A minibinder and its mutants against a Xanthomonas phosphohydrolase

The target is a phosphohydrolase from Xanthomonas, or possibly one domain of it. The site is largely helical and bordered by loops, with hydrophobic side chains lying among charged ones.

Target sequence: MKVAPQCQGHLTGKTCCMTDINPLRAKASYNAMLEVPTHSGQRVNLFDPDPSTIKIVDISTGLSNCCRFAGQLANFYSVAQHSIVVSRIVHPRLALYGLLHDATEAYMHHLGPAVFNLVGSLYRPIEDQLQGVIFRAYGLPPLSAEDMAHLKWADRLANAAEMRHFGIASGEPLSMGLDHVLDEPIIPLDPRPARISFTTRFAGLY

Starting minibinder, 76 residues: MSEELLKKAEKLAEELRKKYPDKEVEIFLYDPKTNKFIGLNGEELSPSEILKESESPIGYSGPKGNFMIRIVEKKD

Folding the sequences together gives this model.
């Protein structure tokens, strides 16, 4: 099945109509185009995700192979390891939320800011829905606004420490903040040790 | 509130005051019981308020807890 191109009909009046794809969602064969096949053999539907298809082995495998900073680093650093760091910064009762806060990236990857500016408004509702399904799969109720804000603060702290460690957007803003953003240094892990560490952390939290 | 965490925050704040002598450096310790950052001046900031306060948030996390430092213009 052909994915319809993004509509550019503003100049020609051509119908690049995404609505012709929507009726196809009513048919089971077309739902396969909206599914992500996973390492464990699940098929996760990004339009209507089913919590029964969410498996931690797929999350840990996917995140440990996903690079931070779009891979613009001399050495590999994974979303899985980032997730472990965030899980350690947040309040212990939020640790599993911290570990899973980027779990959608195991299925959808991460859009850098430039790509997000082009298609991010379509991406965000899908991401948000999948994140809620992932939390529900592991018995995590929705966060309160203040707990979500605390998680965001922890994520920003982890980002700052990572940027300092890797020299990204480095210099005085991060140095202004703290020489000791994280008490323990970041030691980047290759994909397999990162996956093992993520899985071990999950087992201790779930 | 950990005495060791406060000592680390004060040491870092002193370093920042030397670096930015014309700024005010304010320490906020995270209190997990209330889910708030508690300033040494008695001011309390929720996580939502912290996210709004700074373009360049300055935070610390360690085994004894978390704190945040706010750097602002001196008023006097």

Every structure and every effect on binding described here is computed rather than measured.

In the starting model, the binder's second helix lays Pro47, Ser48 and Leu51 along the target helix that includes Glu146 through Arg156. Binder Phe37 rests against target Trp153, and the binder's fourth strand makes backbone hydrogen bonds to the target loop at Val181 and Asp183. Each mutant is compared with its parent, the best design up to that point.

The first mutation is Ser46→Thr, at a binder loop residue that only grazes target Glu146. The predicted effect on binding is favorable, and this mutant becomes the parent. Threonine hardly reaches Glu146 either, but binder Ile50 now meets target Trp153, and binder Leu51 and Ser54 gain backbone hydrogen bonds to target Arg156. A salt bridge from binder Lys8 to target Asp183 is lost. Since position 46 immediately precedes the second helix, threonine may help by adjusting how that helix sits.

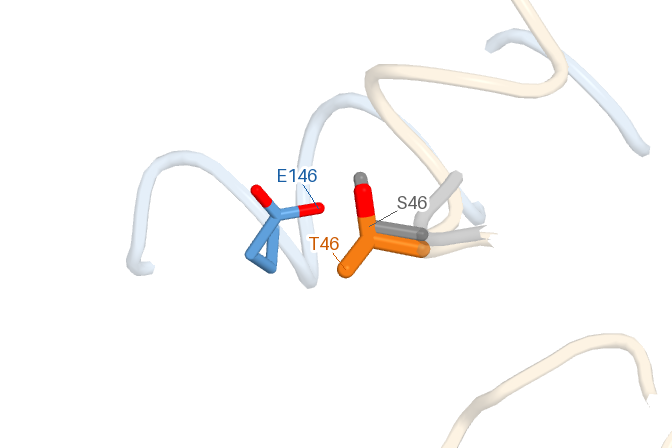
Ser46→Thr beside target Glu146, with the old side chain in gray, the new one in orange and target residues in blue. Dashes in these pictures mark polar contacts in a single prediction; the text follows the consensus of the predictions, so the two can differ.

Pro47→Lys replaces a residue in the second helix that lies against target Ala149 and His150. Predicted engagement of the target is sharply reduced, and the parent stays. The mutant cannot be placed reliably, so there are no new contacts to read. A long, charged side chain probably suits this spot less well than a compact ring.

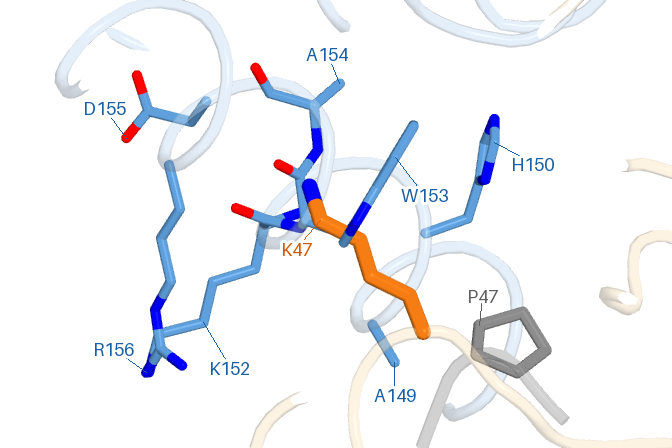
Pro47→Lys overlaid on the parent's pose, near target Ala149, His150 and Trp153.

The next mutant combines Asn35→Val and Ser48→Met. In the parent, Asn35 on the second strand just brushes target Arg93, Glu146, Asp147 and His150, while Ser48 hydrogen-bonds to target Glu146 through both backbone and side chain. Think of the pair as a large downgrade to predicted binding; neither is kept. No dependable complex emerges. Losing the serine hydroxyl is a plausible cause, but the two effects cannot be separated.

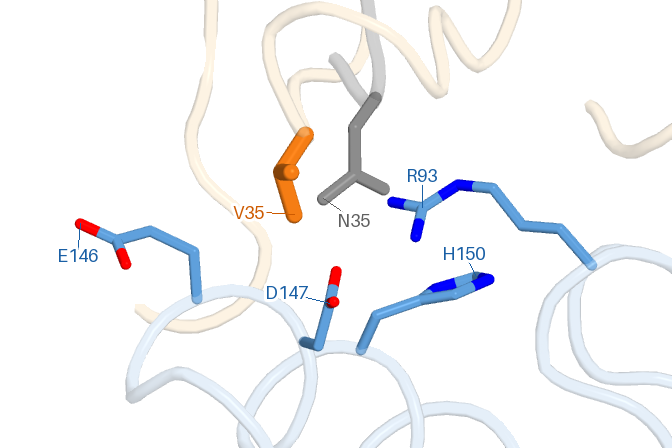
Asn35→Val with target Arg93, Glu146, Asp147 and His150.

Ser48→Trp changes that same partner of target Glu146 by itself. Given this mutation, the mutant is expected to fall far short of the parent in binding, and it is dropped. Its position on the target is uncertain. Tryptophan, like methionine, is much larger than serine and lacks its hydroxyl, which suggests that Glu146 is best met by a small hydrogen-bond donor.

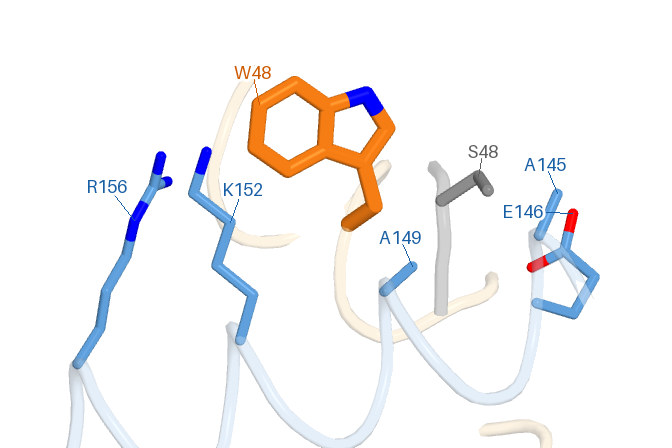
Ser48→Trp overlaid on the parent's pose, near target Glu146, Ala149 and Lys152.

Pro57→Ile alters a binder loop residue nestled against target Trp153, Arg156 and Leu157. Carrying it, the binder is predicted to attach less firmly, so proline stays. Isoleucine instead contacts target Leu178 and pairs its backbone with target Gly177 and Asp179. Meanwhile, target Arg156 loses its hydrogen bond with binder Ser54 and its salt bridge with binder Glu55. The new loop contacts apparently do not repay what is lost on the helix.

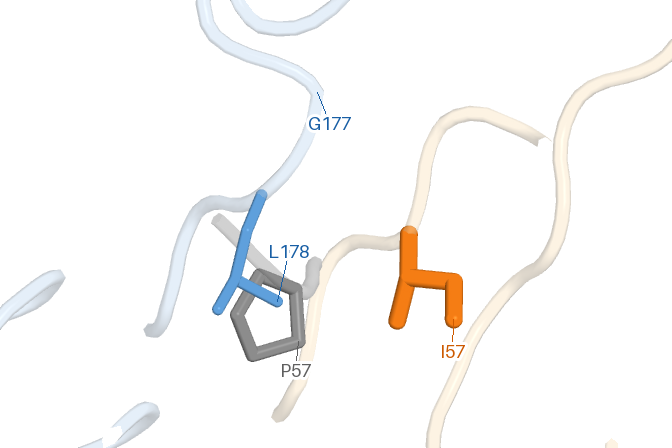
Pro57→Ile near target Gly177 and Leu178, with the parent overlaid on the mutant's pose.

Ile58→Val comes together with Ser61→Thr. Ile58, in a loop, skims target Leu178; Ser61, on the fourth strand, sits against target Ile89 and pairs its backbone with target Val181 and Asp183. The computed effect on binding is strongly unfavorable, and the parent stands. Val58 contacts target Leu174. Thr61 keeps the Ile89 and Val181 contacts and adds a hydrogen bond to the Ile89 backbone, but no longer pairs with Asp183. Binder Ile50 and Leu51 also lose their links to target Trp153 and Arg156, respectively. The second helix may be less well seated, though either mutation could be responsible.

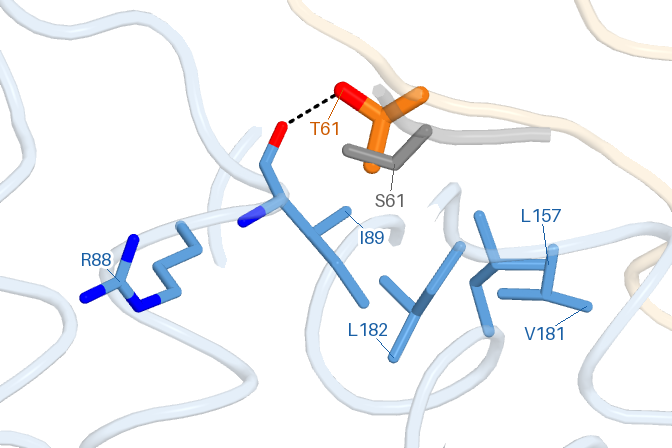
Ser61→Thr among target Arg88, Ile89, Leu157, Val181 and Leu182.

Gly62→Asp adds a side chain to the fourth strand, where glycine makes only glancing contact with target Asp183. Modelled engagement drops far below the parent's, and glycine is retained. The mutant has no trustworthy placement. Repulsion between the two aspartates, or simple crowding, could account for this.

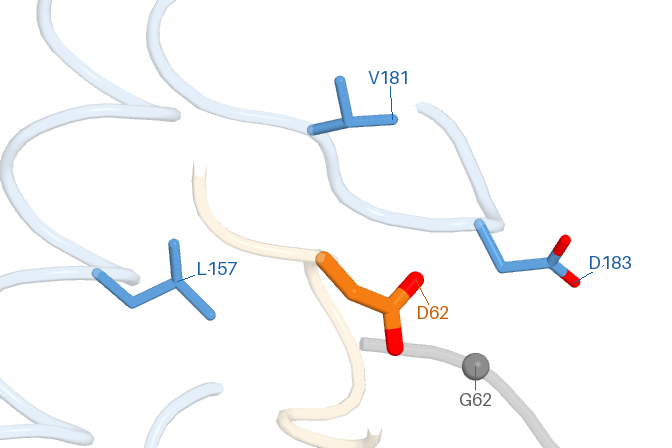
Gly62→Asp overlaid on the parent's pose, near target Leu157, Val181 and Asp183.

Pro47→Ser puts a small polar residue in place of the ring that rests on target Ala149 and His150. This amounts to a major downgrade in predicted binding and is set aside. The complex is again poorly defined. With both lysine and serine faring badly, size alone is an unlikely explanation; proline's nonpolar surface or its rigidity at the start of the helix probably matters.

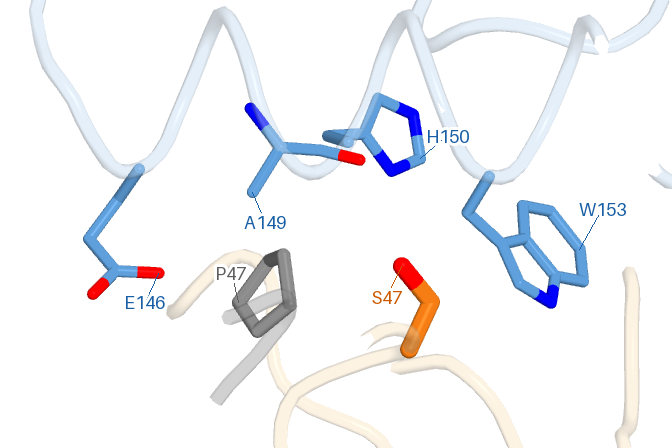
Pro47→Ser overlaid on the parent's pose, near target Glu146, Ala149, His150 and Trp153.

Phe37→Asn is paired with Ser54→Lys. Phe37, on the second strand, leans on target Trp153, and Ser54, in a loop, makes a backbone hydrogen bond to target Arg156. Given both changes, the mutant is expected to bind far more weakly than the parent, which remains in place. No clear binding mode appears. Removing an aromatic partner from Trp153 could be costly, as could bringing lysine near an arginine, and this mutant cannot distinguish the two.

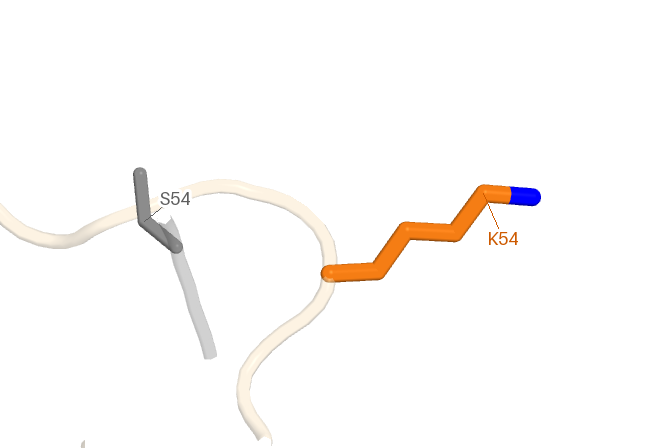
Ser54→Lys overlaid on the parent's pose, with no target residue close enough to be drawn.

Gly59→Leu changes a fourth-strand residue that lightly touches target Leu157 and Val181. With leucine here, the binder is predicted to attach much less firmly, so the mutation is discarded. The model offers no reliable arrangement. Although those neighbors are hydrophobic, there may be no room for a large side chain where the strand approaches the target.

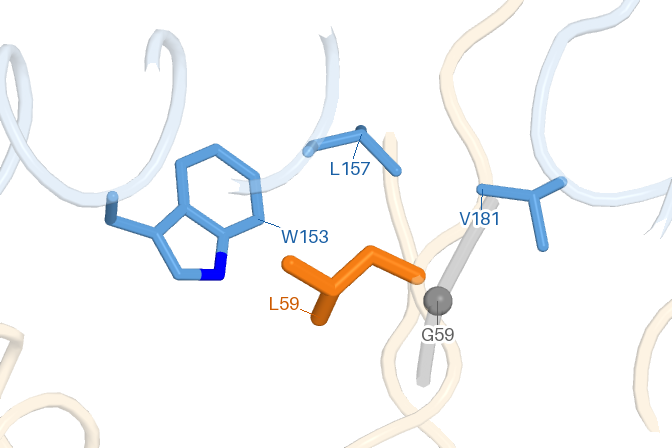
Gly59→Leu with target Trp153, Leu157 and Val181.

Another mutant joins Ser56→Met with Asn66→Arg. Ser56, in a loop, scarcely reaches target Ala160; Asn66, on the fifth strand, contacts target Trp153 and hydrogen-bonds to the backbone of target Ile89. For binding, the prediction is strongly favorable, and both mutations enter the parent. Met56 lies across target Ala160, Met163 and Arg164, and both it and binder Pro57 form backbone hydrogen bonds to Arg164. Arg66 hydrogen-bonds to the backbones of target Ile89 and Val90 and rests on target His91. Binder Ser61 gains a bond to the backbone of target Arg88 and loses its pairing with Asp183. Methionine plausibly covers nonpolar surface beyond serine's reach, but neither mutation can take the credit alone.

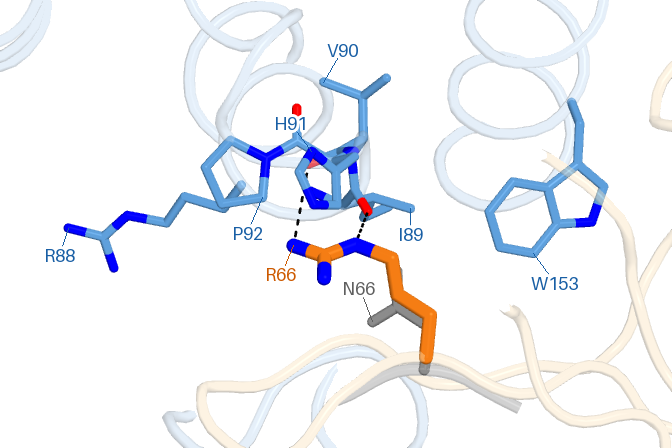
Asn66→Arg near target Ile89, Val90, His91 and Trp153.

Arg66→Ile then replaces the arginine that engages target Ile89, Val90 and His91. Predicted engagement improves, making this mutant the parent. Isoleucine gives up the hydrogen bonds but touches both His91 and Trp153 of the target, and binder Met68 now reaches Trp153 too. Nonpolar packing against these rings seems worth more here than arginine's polar contacts.

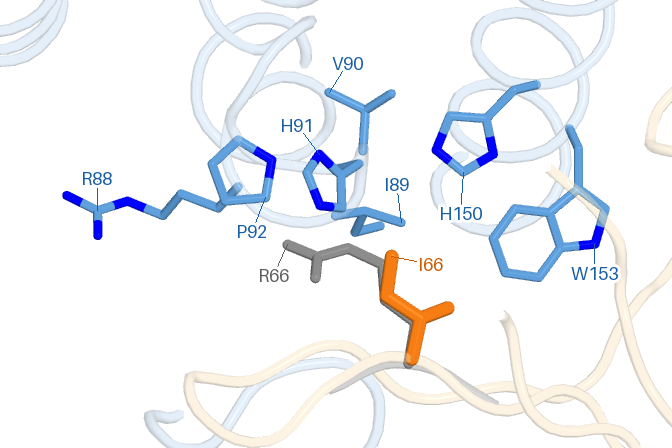
Arg66→Ile near target Ile89, Val90, His91 and Trp153.

Thr46→His returns to the residue just before the second helix, still only at the fringe of target Glu146. Think of it as a steep downgrade to modelled binding; threonine stays. No convincing complex forms, and so marginal a contact does not explain the loss. Serine and threonine are both good at capping the start of a helix, a job histidine may do less well.

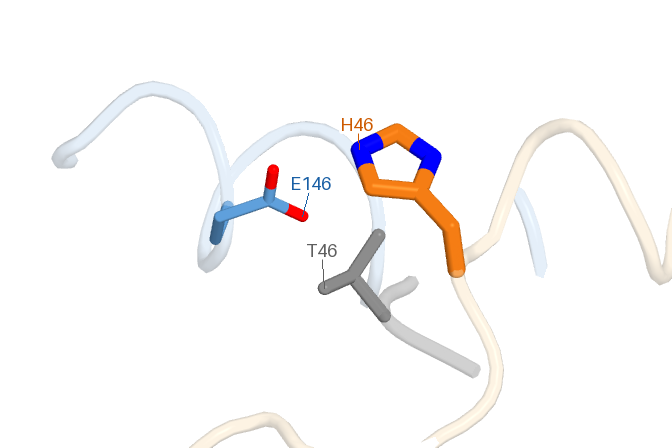
Thr46→His overlaid on the parent's pose, beside target Glu146.

Pro57→Trp is combined with Phe67→Thr. Pro57 now lies on target Arg156 and Leu157 and has its backbone bond to Arg164, while Phe67 on the fifth strand only brushes target Trp153. With these mutations, binding is expected to fall far below the parent's, and neither is carried forward. The binder shifts: Trp57 pairs its backbone with target Gly177 and Asp179, binder Gly59 pairs with target Asp179 and Val181, and Thr67 makes no lasting contact. Binder Met56 leaves target Ala160 and Met163, and binder Ser54 loses target Arg156. The resemblance to Pro57→Ile suggests that proline holds this loop against the target helix, although Phe67→Thr may share the blame.

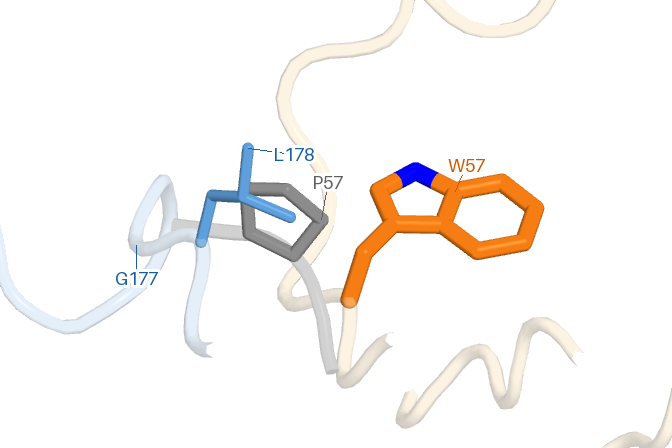
Pro57→Trp near target Gly177 and Leu178, with the parent overlaid on the mutant's pose.

Asn35→Lys changes a second-strand residue that, in the current parent, hydrogen-bonds to target Asp147. Carrying lysine, the binder is predicted to hold the target much less firmly, and asparagine is kept. The mutant finds no well-defined position. Lysine could in principle pair with aspartate, but its length, or the nearby positive charge of target Arg93, may work against it.

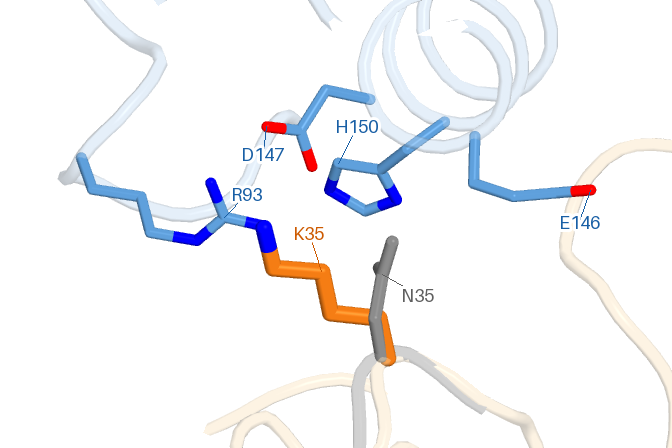
Asn35→Lys overlaid on the parent's pose, near target Arg93, Glu146, Asp147 and His150.

The best design of the series carries Ser46→Thr, Ser56→Met and Asn66→Ile, the last by way of arginine. It ranks far above the start in predicted binding, and its interface is modelled with confidence.

Final sequence: MSEELLKKAEKLAEELRKKYPDKEVEIFLYDPKTNKFIGLNGEELTPSEILKESEMPIGYSGPKGIFMIRIVEKKD

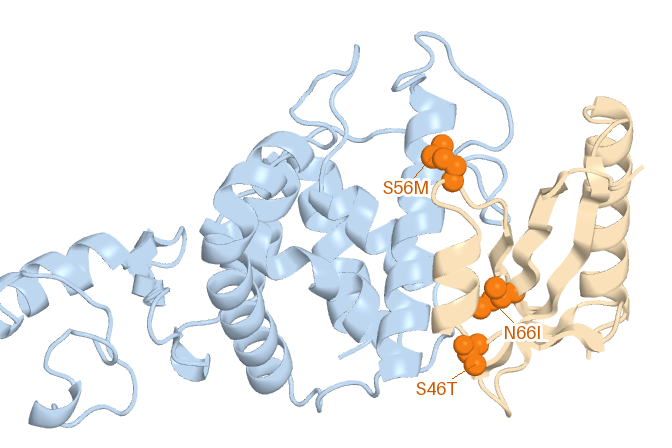
The whole final complex, with the target in pale blue, the binder in pale orange and the side chains that differ from the start as orange spheres.

Taken together, the predictions favor a binder that surrounds target Trp153 with hydrophobic side chains, here Phe37, Ile50, Leu51, Ile66 and Met68, with Ile66 also reaching target His91. Along the same target helix, they favor proline at binder position 47 against Ala149 and His150, and proline at 57 against Arg156 and Leu157. Methionine at 56 extends the packing to target Ala160, Met163 and Arg164, though its benefit is seen only as part of a pair.

At the acidic edge of the site, the models prefer short polar residues: binder Ser48 for target Glu146, binder Asn35 for target Asp147, and threonine at 46 leading into the helix. On the fourth strand they favor glycine at 59 and 62, with Ser61 pairing its backbone with target Val181. They argue against putting bulk or charge at these small positions, replacing either proline, or gaining backbone bonds to target Gly177 and Asp179 at the expense of contact with the helix.